Shaping a nanobody against ferrous iron transport protein A

The target is bacterial ferrous iron transport protein A, and the binder is a nanobody of 118 residues. Every structure and binding verdict here comes from computation rather than experiment. Numbering is sequential along each chain, without an antibody numbering scheme.

Target sequence: MRTSKVRSSSIWIWEEGKVPSRLRERLRPGQRVLLRVLRRLGEGRVLARVMGLQVVLESELPLSVGDTHWAIVGHLGDPIILRLCKAEGRGVDVLG

Starting design: EVQLVESGGGLVQPGGSLRLSCAASGYGTSIFLYGWYRQAPGKGREFVAAITELGRTHYADSVKGRFTISRDNSKNTVYLQMNSLRAEDTAVYYCAAFDDENVALTYWGQGTQVTVSS

The two are predicted to dock like this:
């Protein structure tokens, strides 16, 4: 039932520098946003483009460079928390 | 519902140590991140440390090297070991838990006071 217990589908962005604060200003709770993975940084971290900004995010799921993912904005504090939409599947048009 | 109860706060001299505990109870959904936050008089609540379900940690710059967050293997208790305490660490410390399936839900404890004073 609770598949996220093993690995979370949430991603989070820690406040390091000015870019996360600027991203926070562009987001609203519940908003659906697109992210593009630009580079792996190790230790579960990737550089991604979100809302026109390059930000470092953490994920427990493997994210491949070049992929795009829909995510839902949840927490807008520190950290900023987004939830990856699970329905990135083939043949099913469920984008979140 | 997840309930969080902090304990272990108290009065300590500069340079001393305290270990805070956050006991989680009740049945929530998918908690993926536990965090410690603190609020000093006249300031907003600030991030201190966090630990993920898989055990990855993150620390505010102001506490790196002095504080260590950890989890009990039973996954019901999160700890904050605070060493080399300074007057600036004086605050009410709060435990938080973040739900993976409802990202708008954040659970907070009632807080435990830490006072660092000569």

The starting design sits on a patch of strands and loops. From CDR1, Phe32 rests on target Ser8, Ser10, Trp12 and Ile81. Binder Phe47, Ala50 and His58 surround target Trp14, while Thr52 and Leu54 of CDR2 meet target Glu60. In CDR3, Asp100 hydrogen-bonds to target Ser8 and Ser10, and Phe98 and Val103 cover the stretch from target Gly74 to Arg83. Each variant is made from the best design so far and compared with it.

Binder Leu54 in CDR2 lies against target Glu60. What does L54F do?

Prediction: The variant is expected to be a weaker binder and is dropped. It finds no reliable pose, perhaps because a rigid ring fits poorly beside the glutamate.

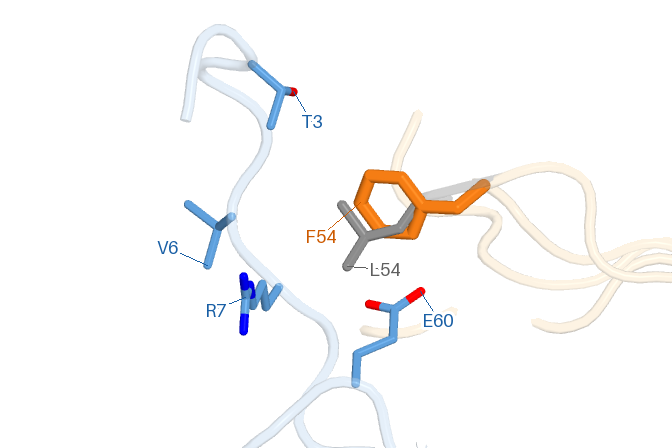
L54F near target Val6, Arg7 and Glu60, with the old side chain gray, the new one orange and target residues blue. The close-ups each come from a single predicted structure, whose polar contacts are dashed; some don't hold up in repeat predictions, and the text doesn't count them.

Binder Glu53 grazes target Lys5, Val6 and Glu60, Leu54 rests on Glu60, and His58 lies on target Trp14. How does E53L+L54G+H58R fare?

Prediction: It is expected to bind about as well, so nothing is kept. Leu53 makes only glancing contacts, the Gly54 backbone hydrogen-bonds to Glu60, and Arg58 forms a salt bridge with target Glu16. Position 54 seems to tolerate shrinking, at least in this company.

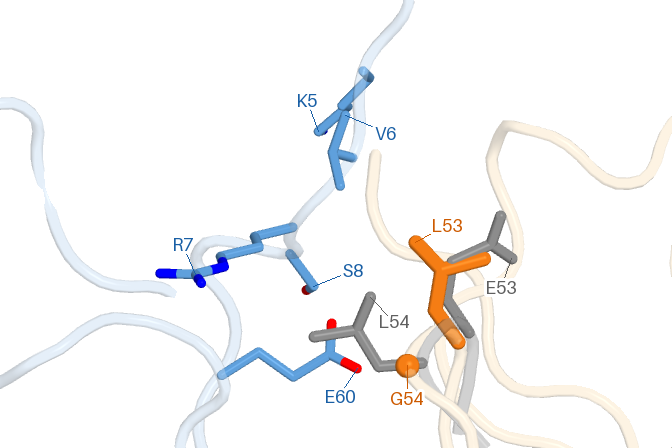
E53L+L54G with target Lys5, Val6, Arg7, Ser8 and Glu60.

Binder Ser30 in CDR1 just brushes target Arg2. What follows from S30A?

Prediction: Expected binding is essentially unchanged, and Ser30 stays. Ala30 has no lasting contact, and binder Leu33 picks up target Trp14. The hydroxyl apparently contributes little.

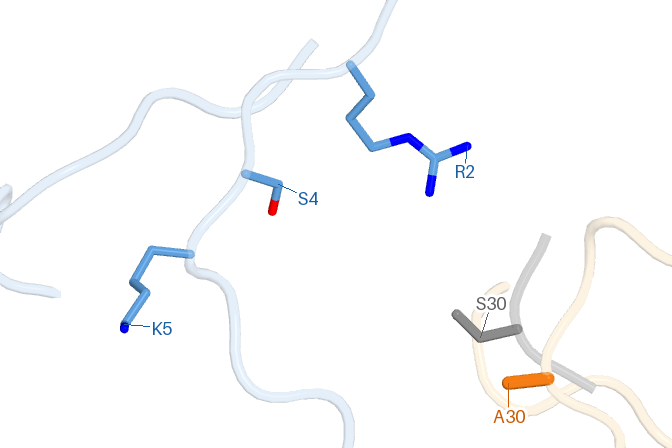
S30A with target Arg2, Ser4 and Lys5.

Binder Thr106 in CDR3 hardly reaches target His75. How does T106V compare?

Prediction: This variant is expected to be a stronger binder and becomes the best design so far. Val106 packs against His75, and binder Arg56 gains a hydrogen bond to the backbone of target Glu43. Trading a hydroxyl for a methyl probably gives the histidine ring a better nonpolar surface without adding bulk.

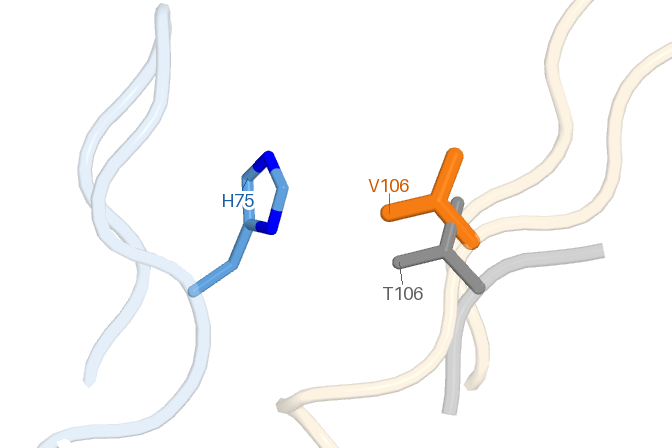
T106V beside target His75.

Binder Thr29 has no lasting contact, Arg56 bonds to the backbone of target Glu43 and Ser59, and Asp100 engages target Ser8, Ser10 and Arg83. What about T29S+R56E+D100E?

Prediction: Binding is expected to be similar, and the mutations are left behind. The pose shifts, Ser29 remains free, Glu56 sits near the like charge of target Glu60, and Glu100 keeps only the bond to Ser8. New packing by binder Phe32 on target Ser9 and Arg83 may offset the losses.

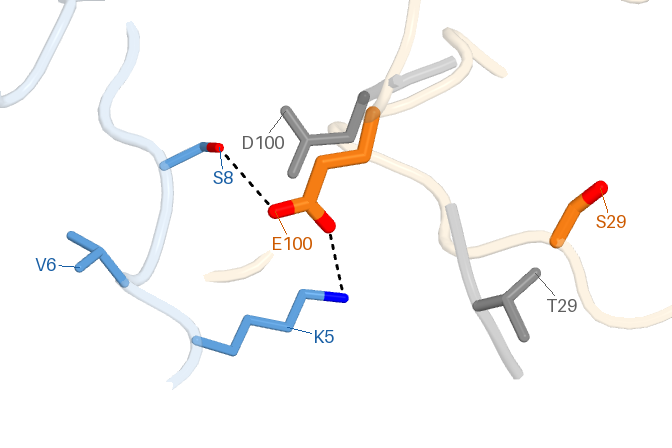
D100E+T29S with target Lys5, Val6 and Ser8, the old binder overlaid on the new pose.

Binder His58 lies on target Trp14 and hydrogen-bonds to Glu16. In CDR3, the Glu101 backbone bonds to target Arg83, and Ala104 touches target Gly74. What does H58D+E101D+A104Y do?

Prediction: A much weaker binder is expected, and it is discarded. No dependable pose emerges. Repulsion between Asp58 and Glu16 is plausible, but this variant cannot separate the mutations.

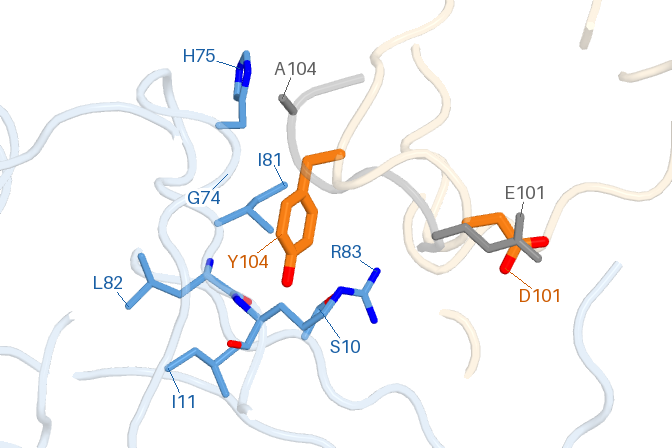
A104Y+E101D near target Gly74, His75 and Arg83, overlaid on the earlier design's pose.

Binder His58 still touches target Trp14 and Glu16. What happens with H58R alone?

Prediction: The variant is expected to be neither stronger nor weaker, so histidine remains. Arg58 packs on both residues and forms a salt bridge with Glu16. This probably just replaces one adequate polar contact with another.

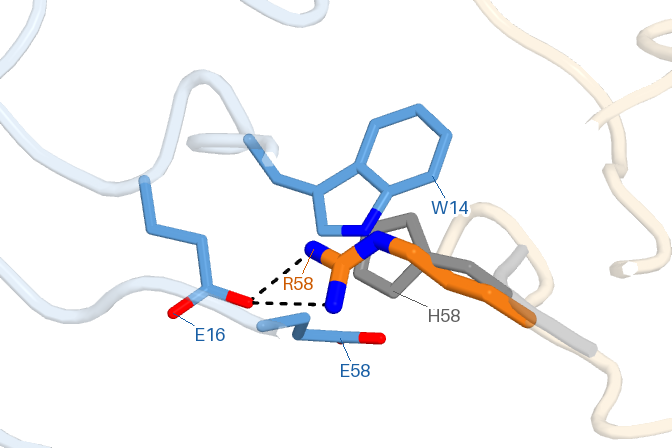
H58R with target Trp14, Glu16 and Glu58.

Binder Tyr27 in CDR1 makes no regular contact, while Ala50 in CDR2 sits against target Trp14. How does Y27L+A50G fare?

Prediction: It is expected to be a weaker binder and is set aside. Leu27 is also out of contact, and Gly50 scarcely reaches Trp14. Losing the methyl against the indole ring is the likelier cause, though neither mutation is tested alone.

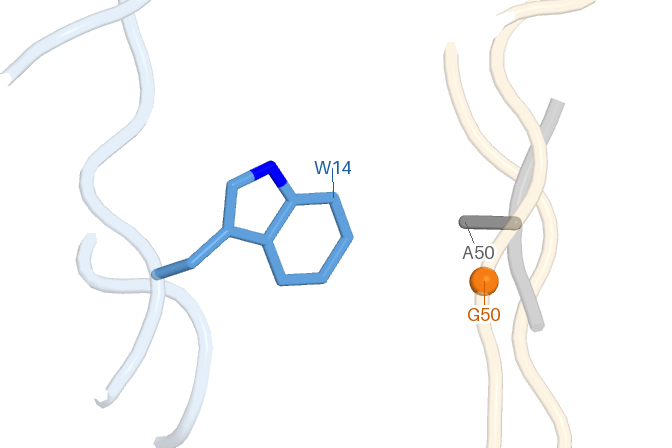
A50G beside target Trp14.

Consider binder His58 again, on target Trp14 and bonded to Glu16. What does H58D do by itself?

Prediction: Expect a far weaker binder, so His58 is retained. The variant has no reliable pose. Aspartate likely covers Trp14 poorly and repels Glu16, whereas histidine and arginine can suit both. This mutation could account for the earlier H58D+E101D+A104Y result by itself.

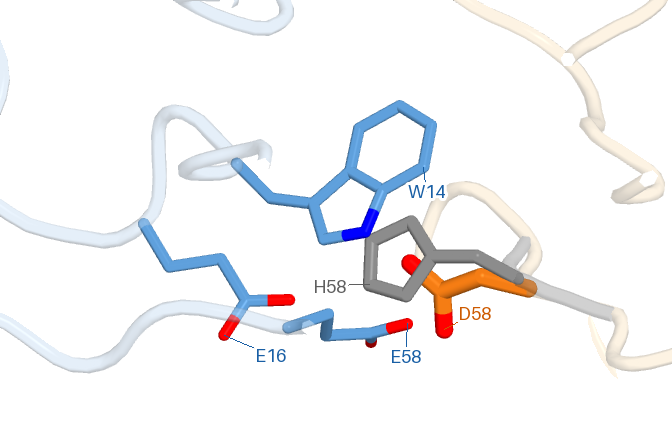
H58D with target Trp14, Glu16 and Glu58, overlaid on the earlier design's pose.

In CDR3, the binder's Glu101 backbone bonds to target Arg83, Val103 nestles against target Gly74, Ile81 and Arg83, and Ala104 touches Gly74. What comes of E101W+V103H+A104F?

Prediction: The combination is expected to be a weaker binder and goes no further. Trp101 only skims Arg83, and His103 loses steady contact, although Phe104 reaches target Gly74, Leu82 and Arg83. The lost packing at 103 and backbone bond at 101 may outweigh that gain.

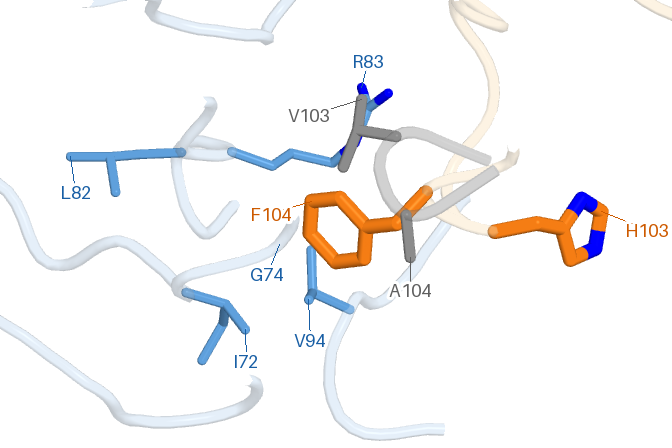
A104F+V103H near target Gly74, Leu82 and Arg83, the old binder overlaid on the new pose.

Binder Asp100 hydrogen-bonds to target Ser8 and Ser10 and holds Arg83 through a salt bridge and a backbone bond. How does D100S compare?

Prediction: A much weaker binder is expected, and Asp100 stays. Ser100 keeps only the backbone bond to Arg83. The carboxylate seems important between the serines and the arginine, consistent with glutamate being tolerated here in an earlier combination.

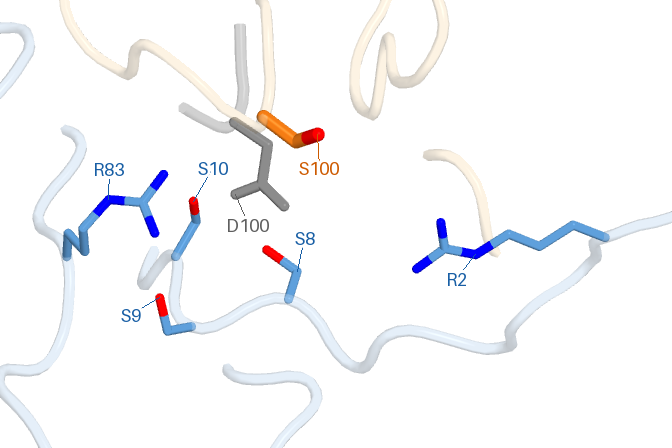
D100S with target Ser8, Ser9, Ser10 and Arg83.

Binder Glu53 in CDR2 lightly touches target Glu60. What is the effect of E53R?

Prediction: The variant is expected to be a weaker binder and is not adopted. Arg53 forms a salt bridge with Glu60, but binder Val106 loses its packing on target His75. The new charge pair may be worth too little to cover changes elsewhere.

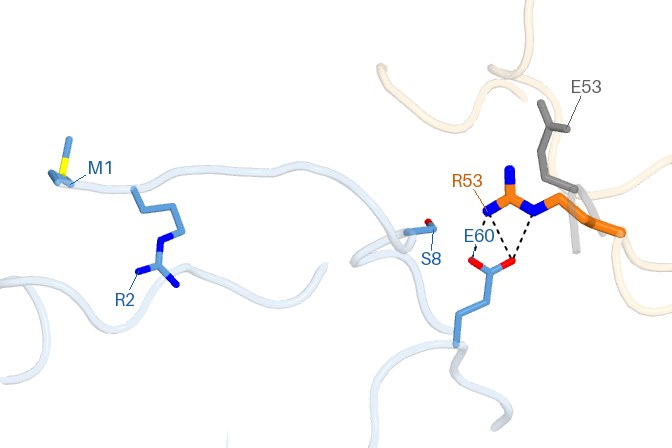
E53R with target Met1, Arg2, Ser8 and Glu60.

Binder Glu53 grazes target Glu60, Val103 rests on target Gly74, Ile81 and Arg83, and Leu105 has no lasting contact. What about E53R+V103I+L105E?

Prediction: This one is expected to be a stronger binder, and all three mutations carry forward. Arg53 pairs with Glu60 and packs on target Ser8. Ile103 keeps valine's packing and adds a backbone-to-backbone hydrogen bond with target His75, while Glu105 stays out of contact. Since E53R alone is unfavorable, a snugger fit at 103 is a plausible explanation, but no variant isolates it.

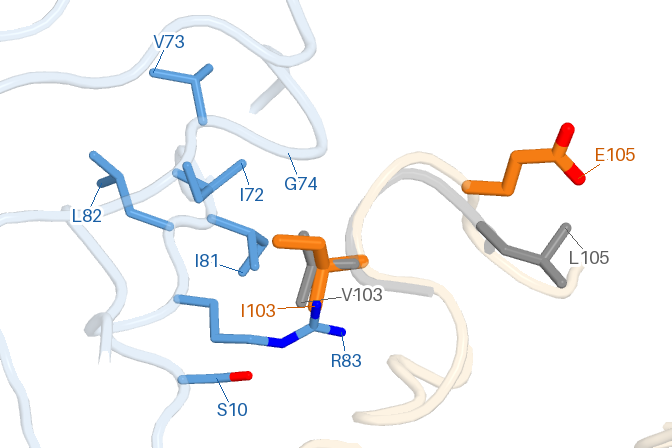
V103I+L105E near target Gly74, Ile81 and Arg83.

Binder Leu33 in CDR1 spans target Trp14 and Pro79. What does L33V do?

Prediction: It is expected to be a far weaker binder, so leucine is kept. Val33 touches target Trp12 and Trp14 but misses Pro79. Hydrogen bonds from binder His58 to target Glu16 and from Ile103 to target His75 also disappear, suggesting that leucine's reach helps seat the wider interface.

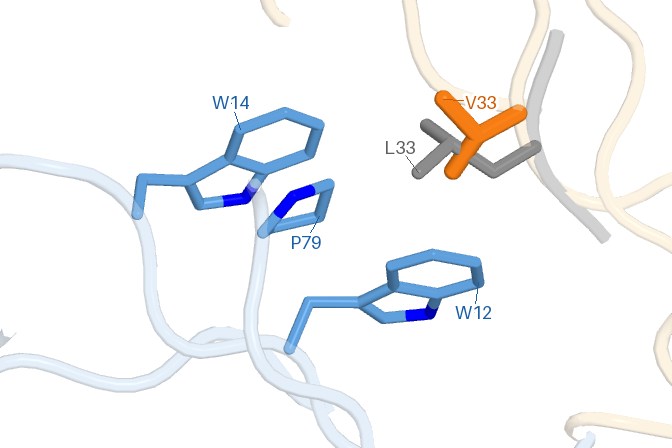
L33V with target Trp12, Trp14 and Pro79.

Binder Ala50 presses against target Trp14. How does A50V fare?

Prediction: Here a much weaker binder is expected, and Ala50 remains. Val50 makes no steady contact, binder Leu33 leaves Trp14, and His58 loses its bond to target Glu16. Together with the glycine variant, this suggests a space sized for a methyl group.

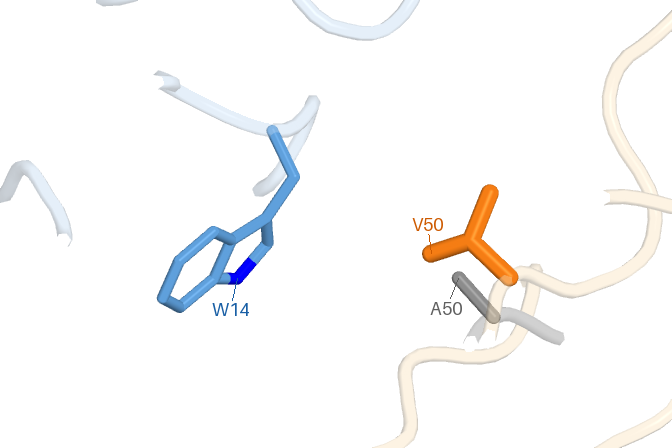
A50V beside target Trp14.

Binder Phe32 covers target Ser8, Ser10, Trp12 and Ile81. Arg56 holds target Glu43 and forms a salt bridge with Glu58, and Ile103 packs around target Ile81 and bonds to His75. What follows from F32W+R56N+I103V?

Prediction: The variant is expected to be a far weaker binder and is dropped. The pose moves, and Trp32 retains only Trp12. Asn56 hydrogen-bonds to both glutamates without a salt bridge, and Val103 loses the His75 bond. The larger ring at 32 may not fit, though any of the mutations could contribute.

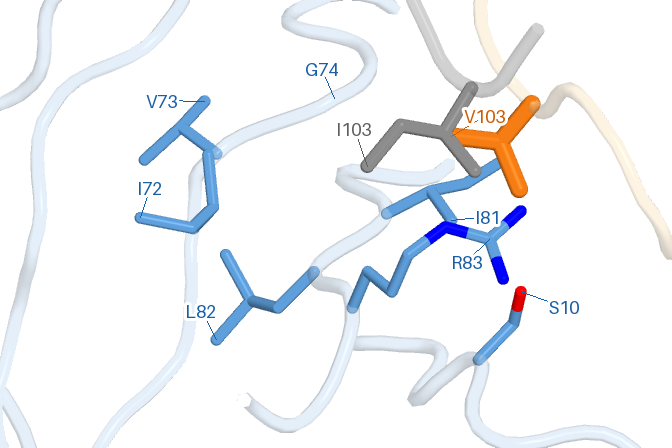
I103V near target Gly74, Ile81 and Arg83.

Binder Arg56 engages target Glu43 and Glu58, Ile103 meets target Gly74, His75, Ile81 and Arg83, and Val106 lies on His75. What does R56A+I103W+V106Q do?

Prediction: Again a much weaker binder is expected, and nothing is kept. Ala56 and Gln106 hardly touch the target. Trp103 spreads onto target Ile72, Val73 and Leu82 but lacks the His75 bond, and binder Asp100 loses its bond to target Ser10. Broader contact at one position apparently cannot repay these losses.

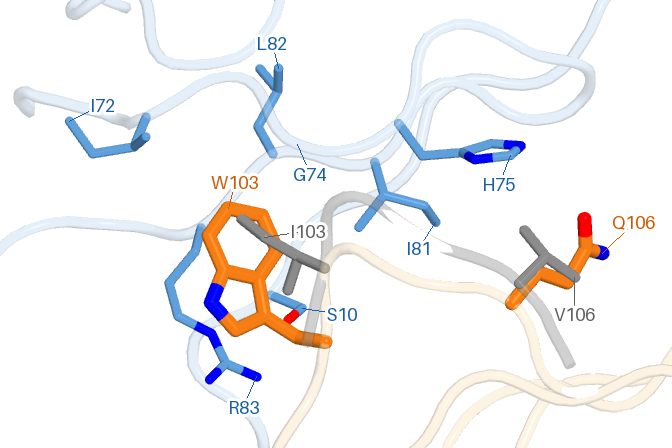
I103W+V106Q near target Ile72, His75, Ile81 and Arg83.

Binder His58 touches target Trp14 and hydrogen-bonds to Glu16, while Ala104 now only skims target Gly74 and His75. How does H58R+A104F compare?

Prediction: The pair is expected to be a stronger binder, and both mutations are kept. Arg58 stays on Trp14 and forms a salt bridge with Glu16, and Phe104 packs on target Pro29, Gly30 and Gly74. H58R alone was neutral in an earlier design, so the ring's new nonpolar contact is the likelier source. Phe104 sat differently in the weaker E101W+V103H+A104F variant, so its value may depend on its neighbors.

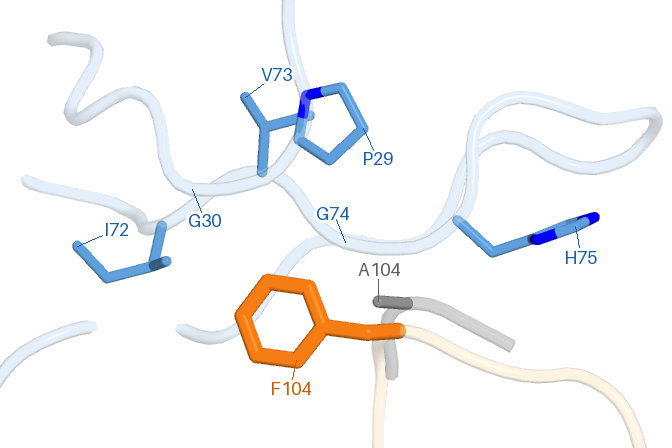
A104F with target Pro29, Gly30, Gly74 and His75.

This last variant is the best overall, carrying E53R+H58R+V103I+A104F+L105E+T106V. It has a confidently modelled interface and is expected to be a far stronger binder than the start.

Final design: EVQLVESGGGLVQPGGSLRLSCAASGYGTSIFLYGWYRQAPGKGREFVAAITRLGRTRYADSVKGRFTISRDNSKNTVYLQMNSLRAEDTAVYYCAAFDDENIFEVYWGQGTQVTVSS

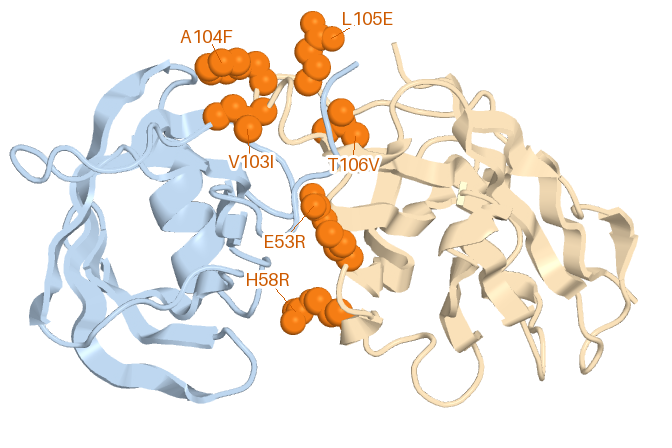
The whole final complex, with the target pale blue, the binder pale orange and side chains that differ from the start as orange spheres.

The predictions favor a closely fitted cover for target Trp14: binder Phe47, a leucine at 33 that also reaches target Pro79, an alanine at 50, and arginine or histidine at 58 to engage target Glu16. They favor a carboxylate at binder 100 beside target Ser8, Ser10 and Arg83, with Phe32 nearby on target Trp12 and Ile81. The surface around target Gly74 and His75 appears to suit nonpolar side chains, with Val106 supported on its own and Ile103 and Phe104 in combinations.

The predictions disfavor aspartate at binder 58, valine at 33 or 50, phenylalanine at 54 and serine at 100. Histidine or tryptophan at 103 and tryptophan at 32 also call for caution, though they appear only alongside other mutations. An added salt bridge alone brings no predicted gain at 53 or 58, so the predictions favor preserving the fit before adding charge pairs.